The starting design is a 67-residue minibinder that lays its first two helices against a bacterial CdiI immunity protein domain-containing protein, the target. The first helix lies mainly along a loop bearing aromatic and acidic side chains, while the second presents lysines and arginines to a largely helical surface.

Target sequence: MTAADILEELVRVRPDFRAYWDGENYFRDDDGSFTACGVFSQFSHFFRERHQKMKKQDLEAIAALVGRCESDDFLSESAYTCFLENIAGEPPDETLAPYLSTAAVEFMSHWRPQR

Starting design: MVKLIKKLRKLAEKIPDRRIRKRVKQLIREFVEGGEVSENILRLVRFIMEQGPPEQREELLRIVAEQ

Backbone model:
Amino acid sequence: MTAADILEELVRVRPDFRAYWDGENYFRDDDGSFTACGVFSQFSHFFRERHQKMKKQDLEAIAALVGRCESDDFLSESAYTCFLENIAGEPPDETLAPYLSTAAVEFMSHWRPQR
Amino acid sequence: MVKLIKKLRKLAEKIPDRRIRKRVKQLIREFVEGGEVSENILRLVRFIMEQGPPEQREELLRIVAEQ
């Protein structure tokens, strides 16, 4: 699964991500190249802005993509560090958490408020 | 300015400590979104990442991120 595969999957789930990816984007290099982390990073900003508009099936598909990344060390690091870390401890965290694996939820718990 | 932000995002991805990494990424986001983070703060982060002593880099970043 390549960075381009991840981008197209996220666009398939949320077609409005295409315009967001093509807009102001600090995660594409000057030659147009990008990484899996770059895609997840740009998506983390998109998700923060729009998570409340997403349907259950959108959230399930996003979480399933993260779950598919968990079987590959490279992709797991990209999904966790570049997406989950960026939303952790903020309202989008709570929106997605019901659909994520136990490992993903535990990863985000490091930034959740402690009593 | 675009080049600085792109550089900082790449440098931030390489920060080993996840708490410091997240705080640095938050500083960058706040600047991009028109928050109260100054350009001088971002240039200081870049300087620490590129020129700061490796043994003290995380501590210096922690100090800057907590401002």

Every structure and binding outcome described here is computed, and nothing has been measured. Each mutant is made from, and compared with, the best design so far, called the template. All mutations are in the binder.

The first mutant is R18->Q + V32->T, both in the second helix. R18 rests against target F107 and W111, and V32 against target Y26. The pair is predicted to be neutral, so the template stands. Q18 keeps only W111 and T32 has no stable partner, suggesting that the lost contacts contribute little.

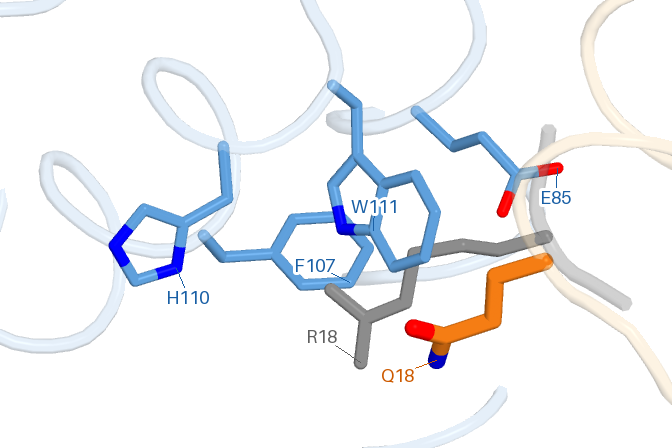
R18->Q beside target F107, H110 and W111, with the old side chain in gray, the new one in orange and target residues in blue. Here and below, any dashes link polar atoms that lie close in one sampled model; a bond that most other predictions lack is treated as absent in the text.

K6->R + E13->R + V32->N alters both helices. In the first, K6 lies against target Y26, hydrogen-bonds to the R28 backbone and forms a salt bridge with D30, while E13 touches target C37. V32 meets target Y26. The combination is expected to hurt badly and is dropped. No reliable binding arrangement emerges, so the damage cannot be traced to any one mutation.

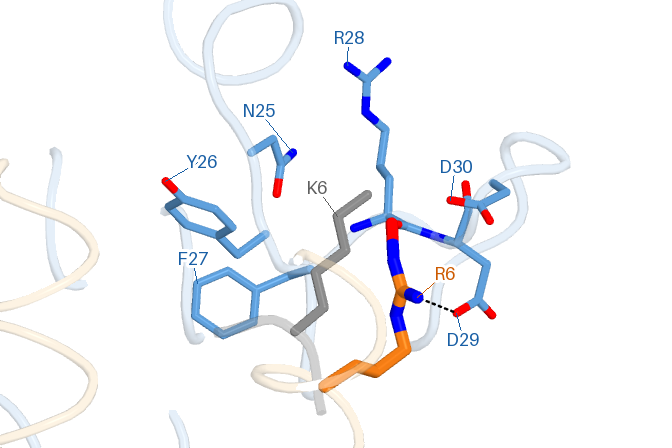
K6->R and the target loop from N25 to D30.

R18->L + R21->Y replaces two arginines: R18, on target F107 and W111, and R21, which touches target T81 and pairs with E85. This mutant comes out far behind in the prediction, with no dependable placement on the target. Tyrosine cannot reproduce the salt bridge to E85, a plausible cost, although L18 may contribute too.

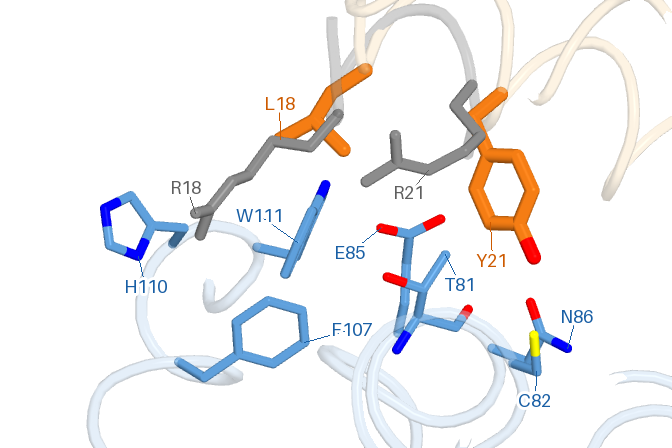
R21->Y + R18->L overlaid on the template's pose, near target T81, E85, F107 and W111.

In K6->W + R18->S, the mutated residues are the lysine bound to target Y26, R28 and D30 and the arginine on target F107 and W111. The result is computed to be strongly unfavorable, and the docking is too uncertain to read contacts from. Tryptophan is bulky and uncharged, which may suit the acidic loop poorly, but its effect is not separated from that of serine.

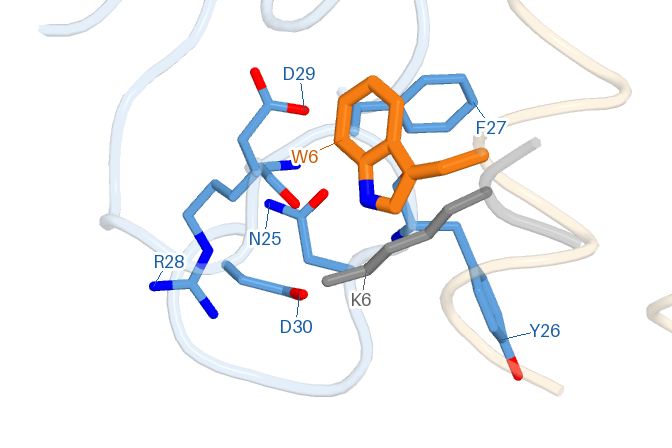
K6->W overlaid on the template's pose, beside target Y26, R28 and D30.

R21->H + R29->K changes the second helix. R21 contacts target T81 and E85, while R29 lies against target H45 and the like-charged R48 and forms a salt bridge with E90. The pair is predicted to be severely deleterious, again without a trustworthy pose. Histidine is short and mostly uncharged, so losing the pairing with E85 is once more a candidate cause.

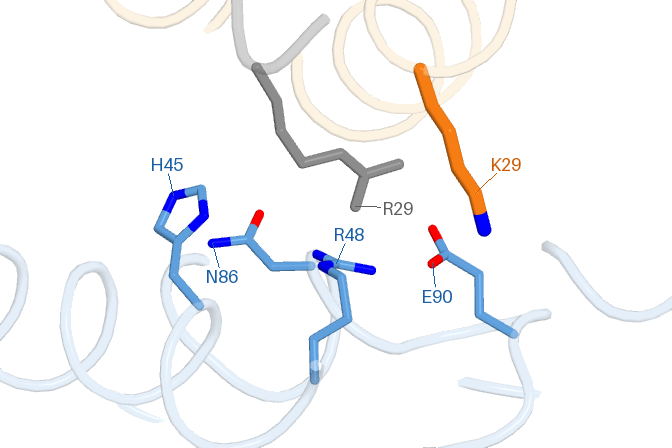
R29->K overlaid on the template's pose, among target H45, R48, N86 and E90.

L8->S + R29->W combines a first-helix leucine that has no stable target contact with the arginine beside target H45, R48 and E90. It is expected to help, and becomes the template. S8 stays out of contact, whereas W29 settles against target F27 and H45 and hydrogen-bonds to H45. Aromatic packing and relief of the repulsion from R48 probably outweigh the lost salt bridge, though an indirect effect of S8 remains possible.

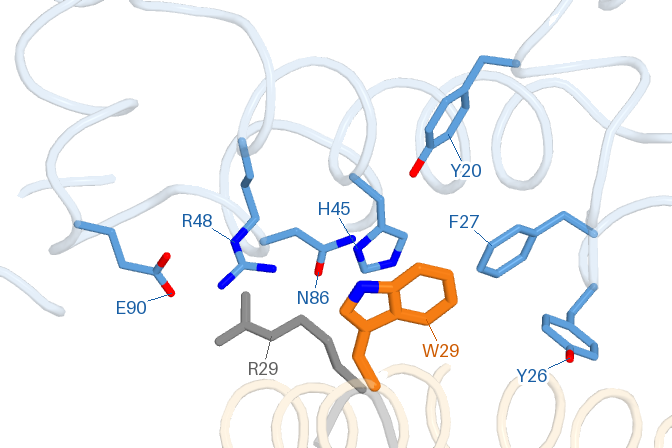
R29->W with target Y26, F27, H45, R48 and E90.

Next is R9->F + R18->P. R9, in the first helix, touches target F27, and R18 now hydrogen-bonds to target H110 besides touching F107 and W111. The mutant comes out level in the prediction and is not retained. F9 reaches both Y26 and F27, P18 keeps only W111, and binder E33 replaces W29 as the hydrogen-bond partner of target H45. Gains and losses may cancel.

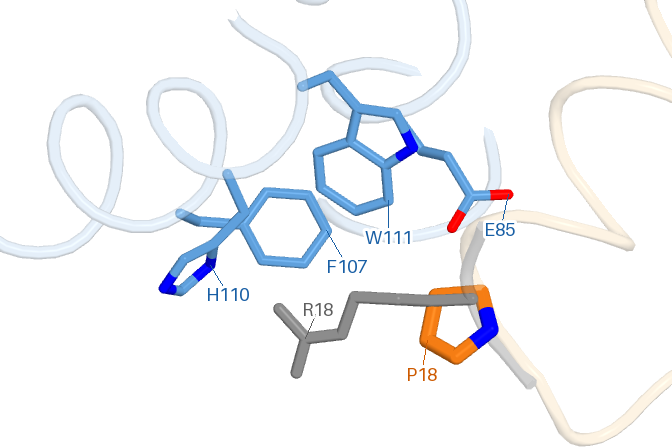
R18->P near target F107, H110 and W111.

R18->P + R19->H changes neighbors at the start of the second helix, where R18 meets target F107, H110 and W111 and R19 hydrogen-bonds to the H110 backbone. No appreciable change is predicted, and the template is kept. H19 lies against H110 and W111 and hydrogen-bonds to the latter, perhaps compensating for P18, which touches W111 alone.

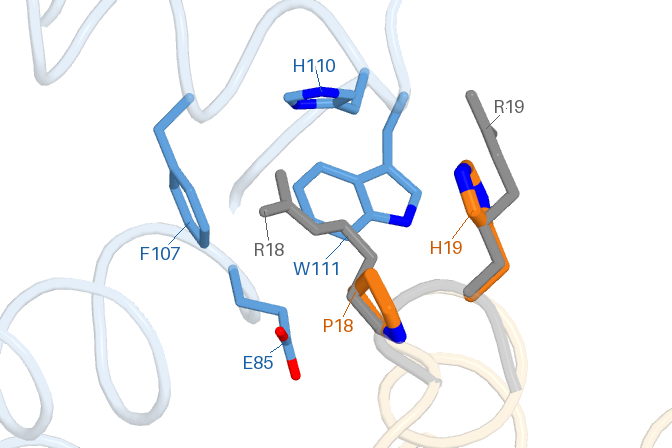
R18->P + R19->H with target F107, H110 and W111.

K10->N + E13->M concerns the first helix, where K10 forms a salt bridge with target D29 and E13 touches target C37. The pair is computed to be unfavorable. N10 has no lasting contact, M13 shifts to target T81, and binder R9 gains a hydrogen bond to target S41. These new contacts apparently fail to repay what is lost, including the charge pair with D29.

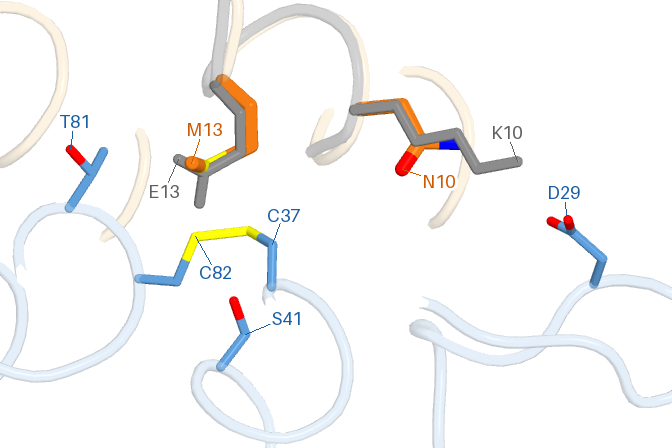
E13->M + K10->N with target D29, C37, S41 and T81.

R9->F + R19->H brings together two earlier mutations, replacing the arginines at target F27 and at the H110 backbone. It comes out ahead in the prediction and is carried forward. F9 covers Y26 and F27, while H19 engages H110 and W111, hydrogen-bonding to W111. Both put rings against target rings. Since each was predicted neutral alongside P18, the proline may have masked their benefit.

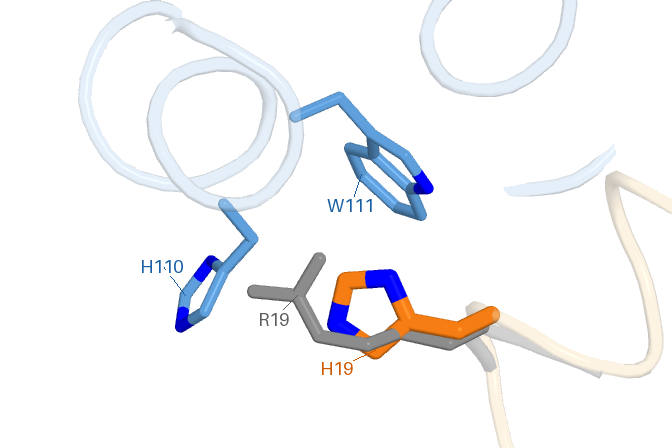
R19->H beside target H110 and W111.

In V2->K + R18->K + G52->A, V2 touches target Y26 from the first helix, R18 contacts target H110 and W111 with a hydrogen bond to H110, and G52 sits in a loop without a stable partner. The trio is predicted to be beneficial and becomes the template. K2 still meets Y26, K18 touches H110 and W111 without the hydrogen bond, and A52 remains unengaged. The contacts do not explain the gain.

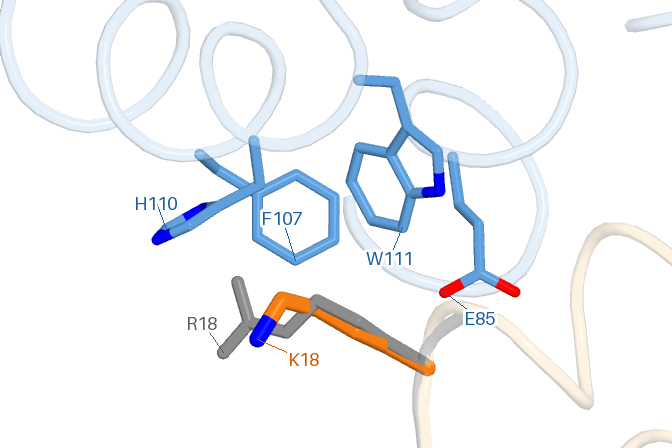
R18->K near target F107, H110 and W111.

F9->R + V37->G restores arginine in place of the phenylalanine on target Y26 and F27, and changes a loop valine with no stable target contact. This is expected to hurt. R9 touches only F27, G37 touches nothing consistently, and binder K22 loses its links to the target N86 backbone and E90. Position 9 may prefer a nonpolar side chain, or glycine may loosen the binder's loop.

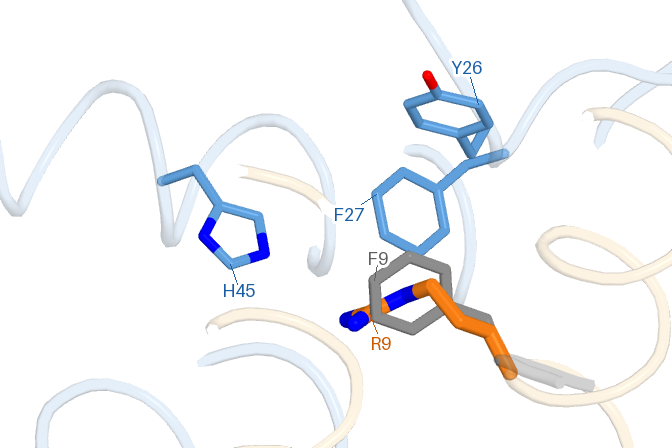
F9->R with target Y26, F27 and H45.

F9->L + E13->Q changes the residue on target Y26 and F27 together with the one on target C37. The result is computed to be favorable, and both mutations enter the template. L9 contacts only F27, so covering both rings appears unnecessary. Q13 keeps C37, adds target C82 and hydrogen-bonds to T81. An amide can donate hydrogen bonds as a carboxylate cannot, which may explain the gain, although the two mutations are not tested apart.

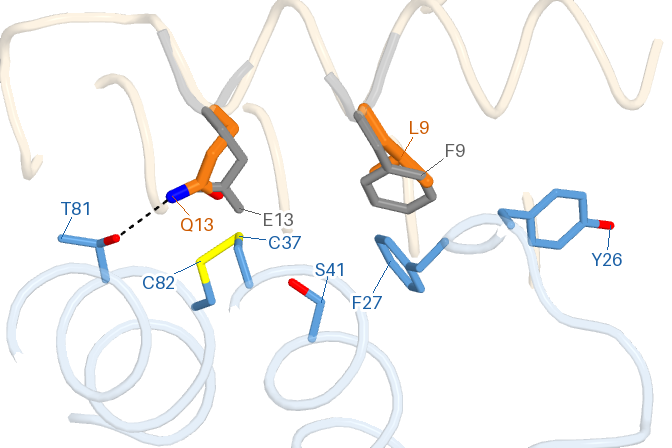
E13->Q + F9->L with target Y26, F27, C37, T81 and C82.

K6->E + K22->A replaces a lysine in each helix. K6 binds target Y26, R28 and D30. K22 hydrogen-bonds to the backbone of target E85, N86 and A88, lies against E85 and W111, and pairs with E90. The mutant falls behind in the prediction. E6 keeps Y26 but faces the like charge of D30, which binder K3 now engages, and A22 retains only its packing. Repulsion and lost polar bonds probably both matter.

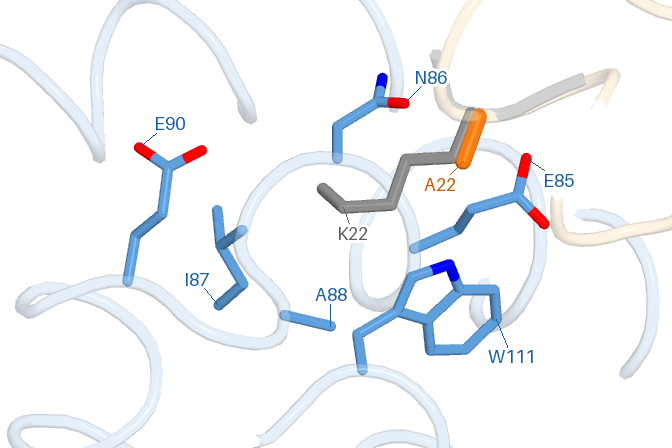
K22->A among target E85, N86, A88, E90 and W111.

K6->F + L9->N + K18->S changes the lysine at target Y26, R28 and D30, the leucine on target F27, and the lysine on target H110 and W111. It is predicted to be strongly deleterious. F6 lies along target F27 to D29, N9 touches F27 and hydrogen-bonds to the Y26 backbone, and S18 keeps only W111. Binder K3 picks up D30, but binder K10, H19 and W29 lose target D29, H110 and Y26, respectively. The disturbance thus seems to spread across the interface.

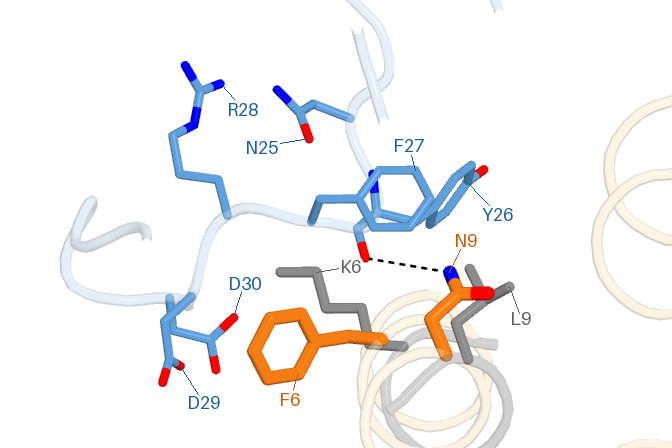
K6->F + L9->N along the target loop from N25 to D30.

In K2->Q + K25->S, K2 touches target Y26, while K25, in the second helix, pairs with target E85 and hydrogen-bonds to N86 and the T81 backbone. The pair is expected to hurt. Q2 keeps Y26, which binder L9 also reaches, but S25 has no stable contact. Binder Q13 loses its hydrogen bond to T81, and binder R21 its packing against E85. Serine is probably too short to hold this polar cluster together.

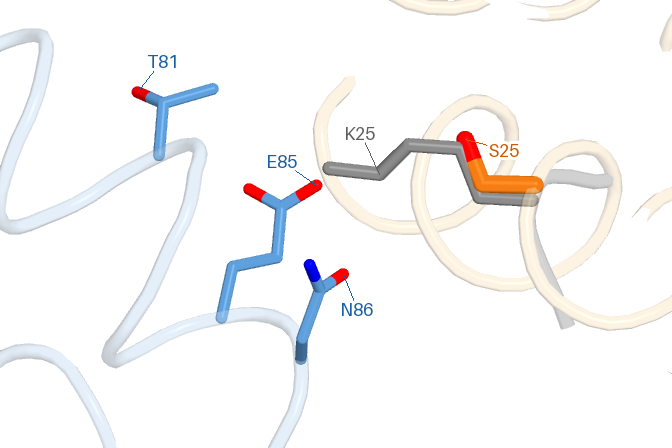
K25->S with target T81, E85 and N86.

K6->R + K25->N replaces the lysine at target Y26, R28 and D30 and the one at target T81, E85 and N86. The outcome is computed to be unfavorable. R6 keeps the D30 salt bridge and touches D29 but gives up Y26 and R28, while binder N25 only grazes N86. Position 25 again appears to need length and charge, and charge alone may not suffice at position 6.

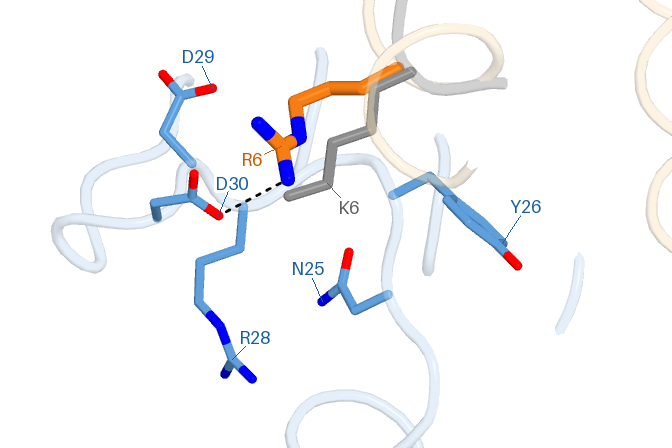
K6->R beside target Y26, R28, D29 and D30.

I5->V + K22->R involves the first-helix isoleucine on target Y26 and the lysine bound to target E85, N86, A88, E90 and W111. It is predicted to be neutral and is not adopted. V5 still meets Y26, and R22 preserves the lysine's contacts except the hydrogen bond to N86. Both replacements probably retain enough of the original chemistry.

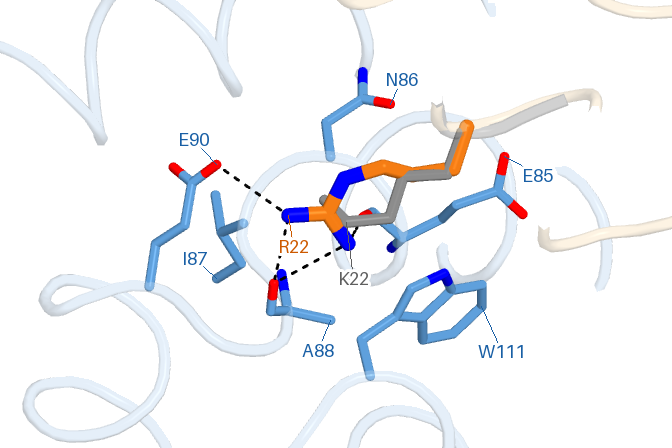
K22->R among target E85, N86, A88, E90 and W111.

The best design overall is therefore the template established by F9->L + E13->Q. It comes out far ahead of the start in the prediction, with a confidently modelled interface, and carries V2->K + L8->S + R9->L + E13->Q + R18->K + R19->H + R29->W + G52->A.

Final design: MKKLIKKSLKLAQKIPDKHIRKRVKQLIWEFVEGGEVSENILRLVRFIMEQAPPEQREELLRIVAEQ

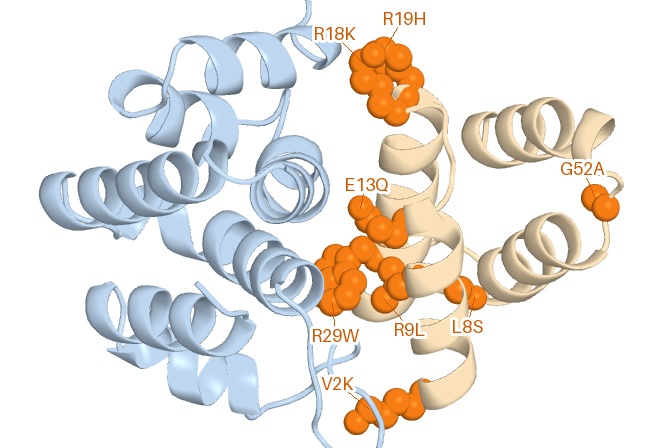
The final complex, with the target in pale blue, the binder in pale orange and side chains that differ from the start as orange spheres.

The predictions favor a binder that meets this target's acidic groups with long, positively charged side chains. Binder K6 and K10 serve target D30 and D29, binder R21 and K25 converge on target E85, and binder position 22, as lysine or arginine, reaches target E90 and the nearby backbone. Around the target's rings, the predictions favor nonpolar or aromatic partners: leucine or phenylalanine at binder position 9 for target F27, tryptophan at 29 for target Y26, F27 and H45, and histidine at 19 for target H110 and W111. Glutamine at 13 suits target C37, T81 and C82. Binder positions 2, 5, 18 and 32 accept some variation.

The changes to avoid, according to the predictions, are replacing binder K6, even with arginine, and removing the charge or reach of binder positions 10, 21, 22 and 25. Because every mutant combines mutations, these preferences are inferred from patterns across mutants rather than established for single residues.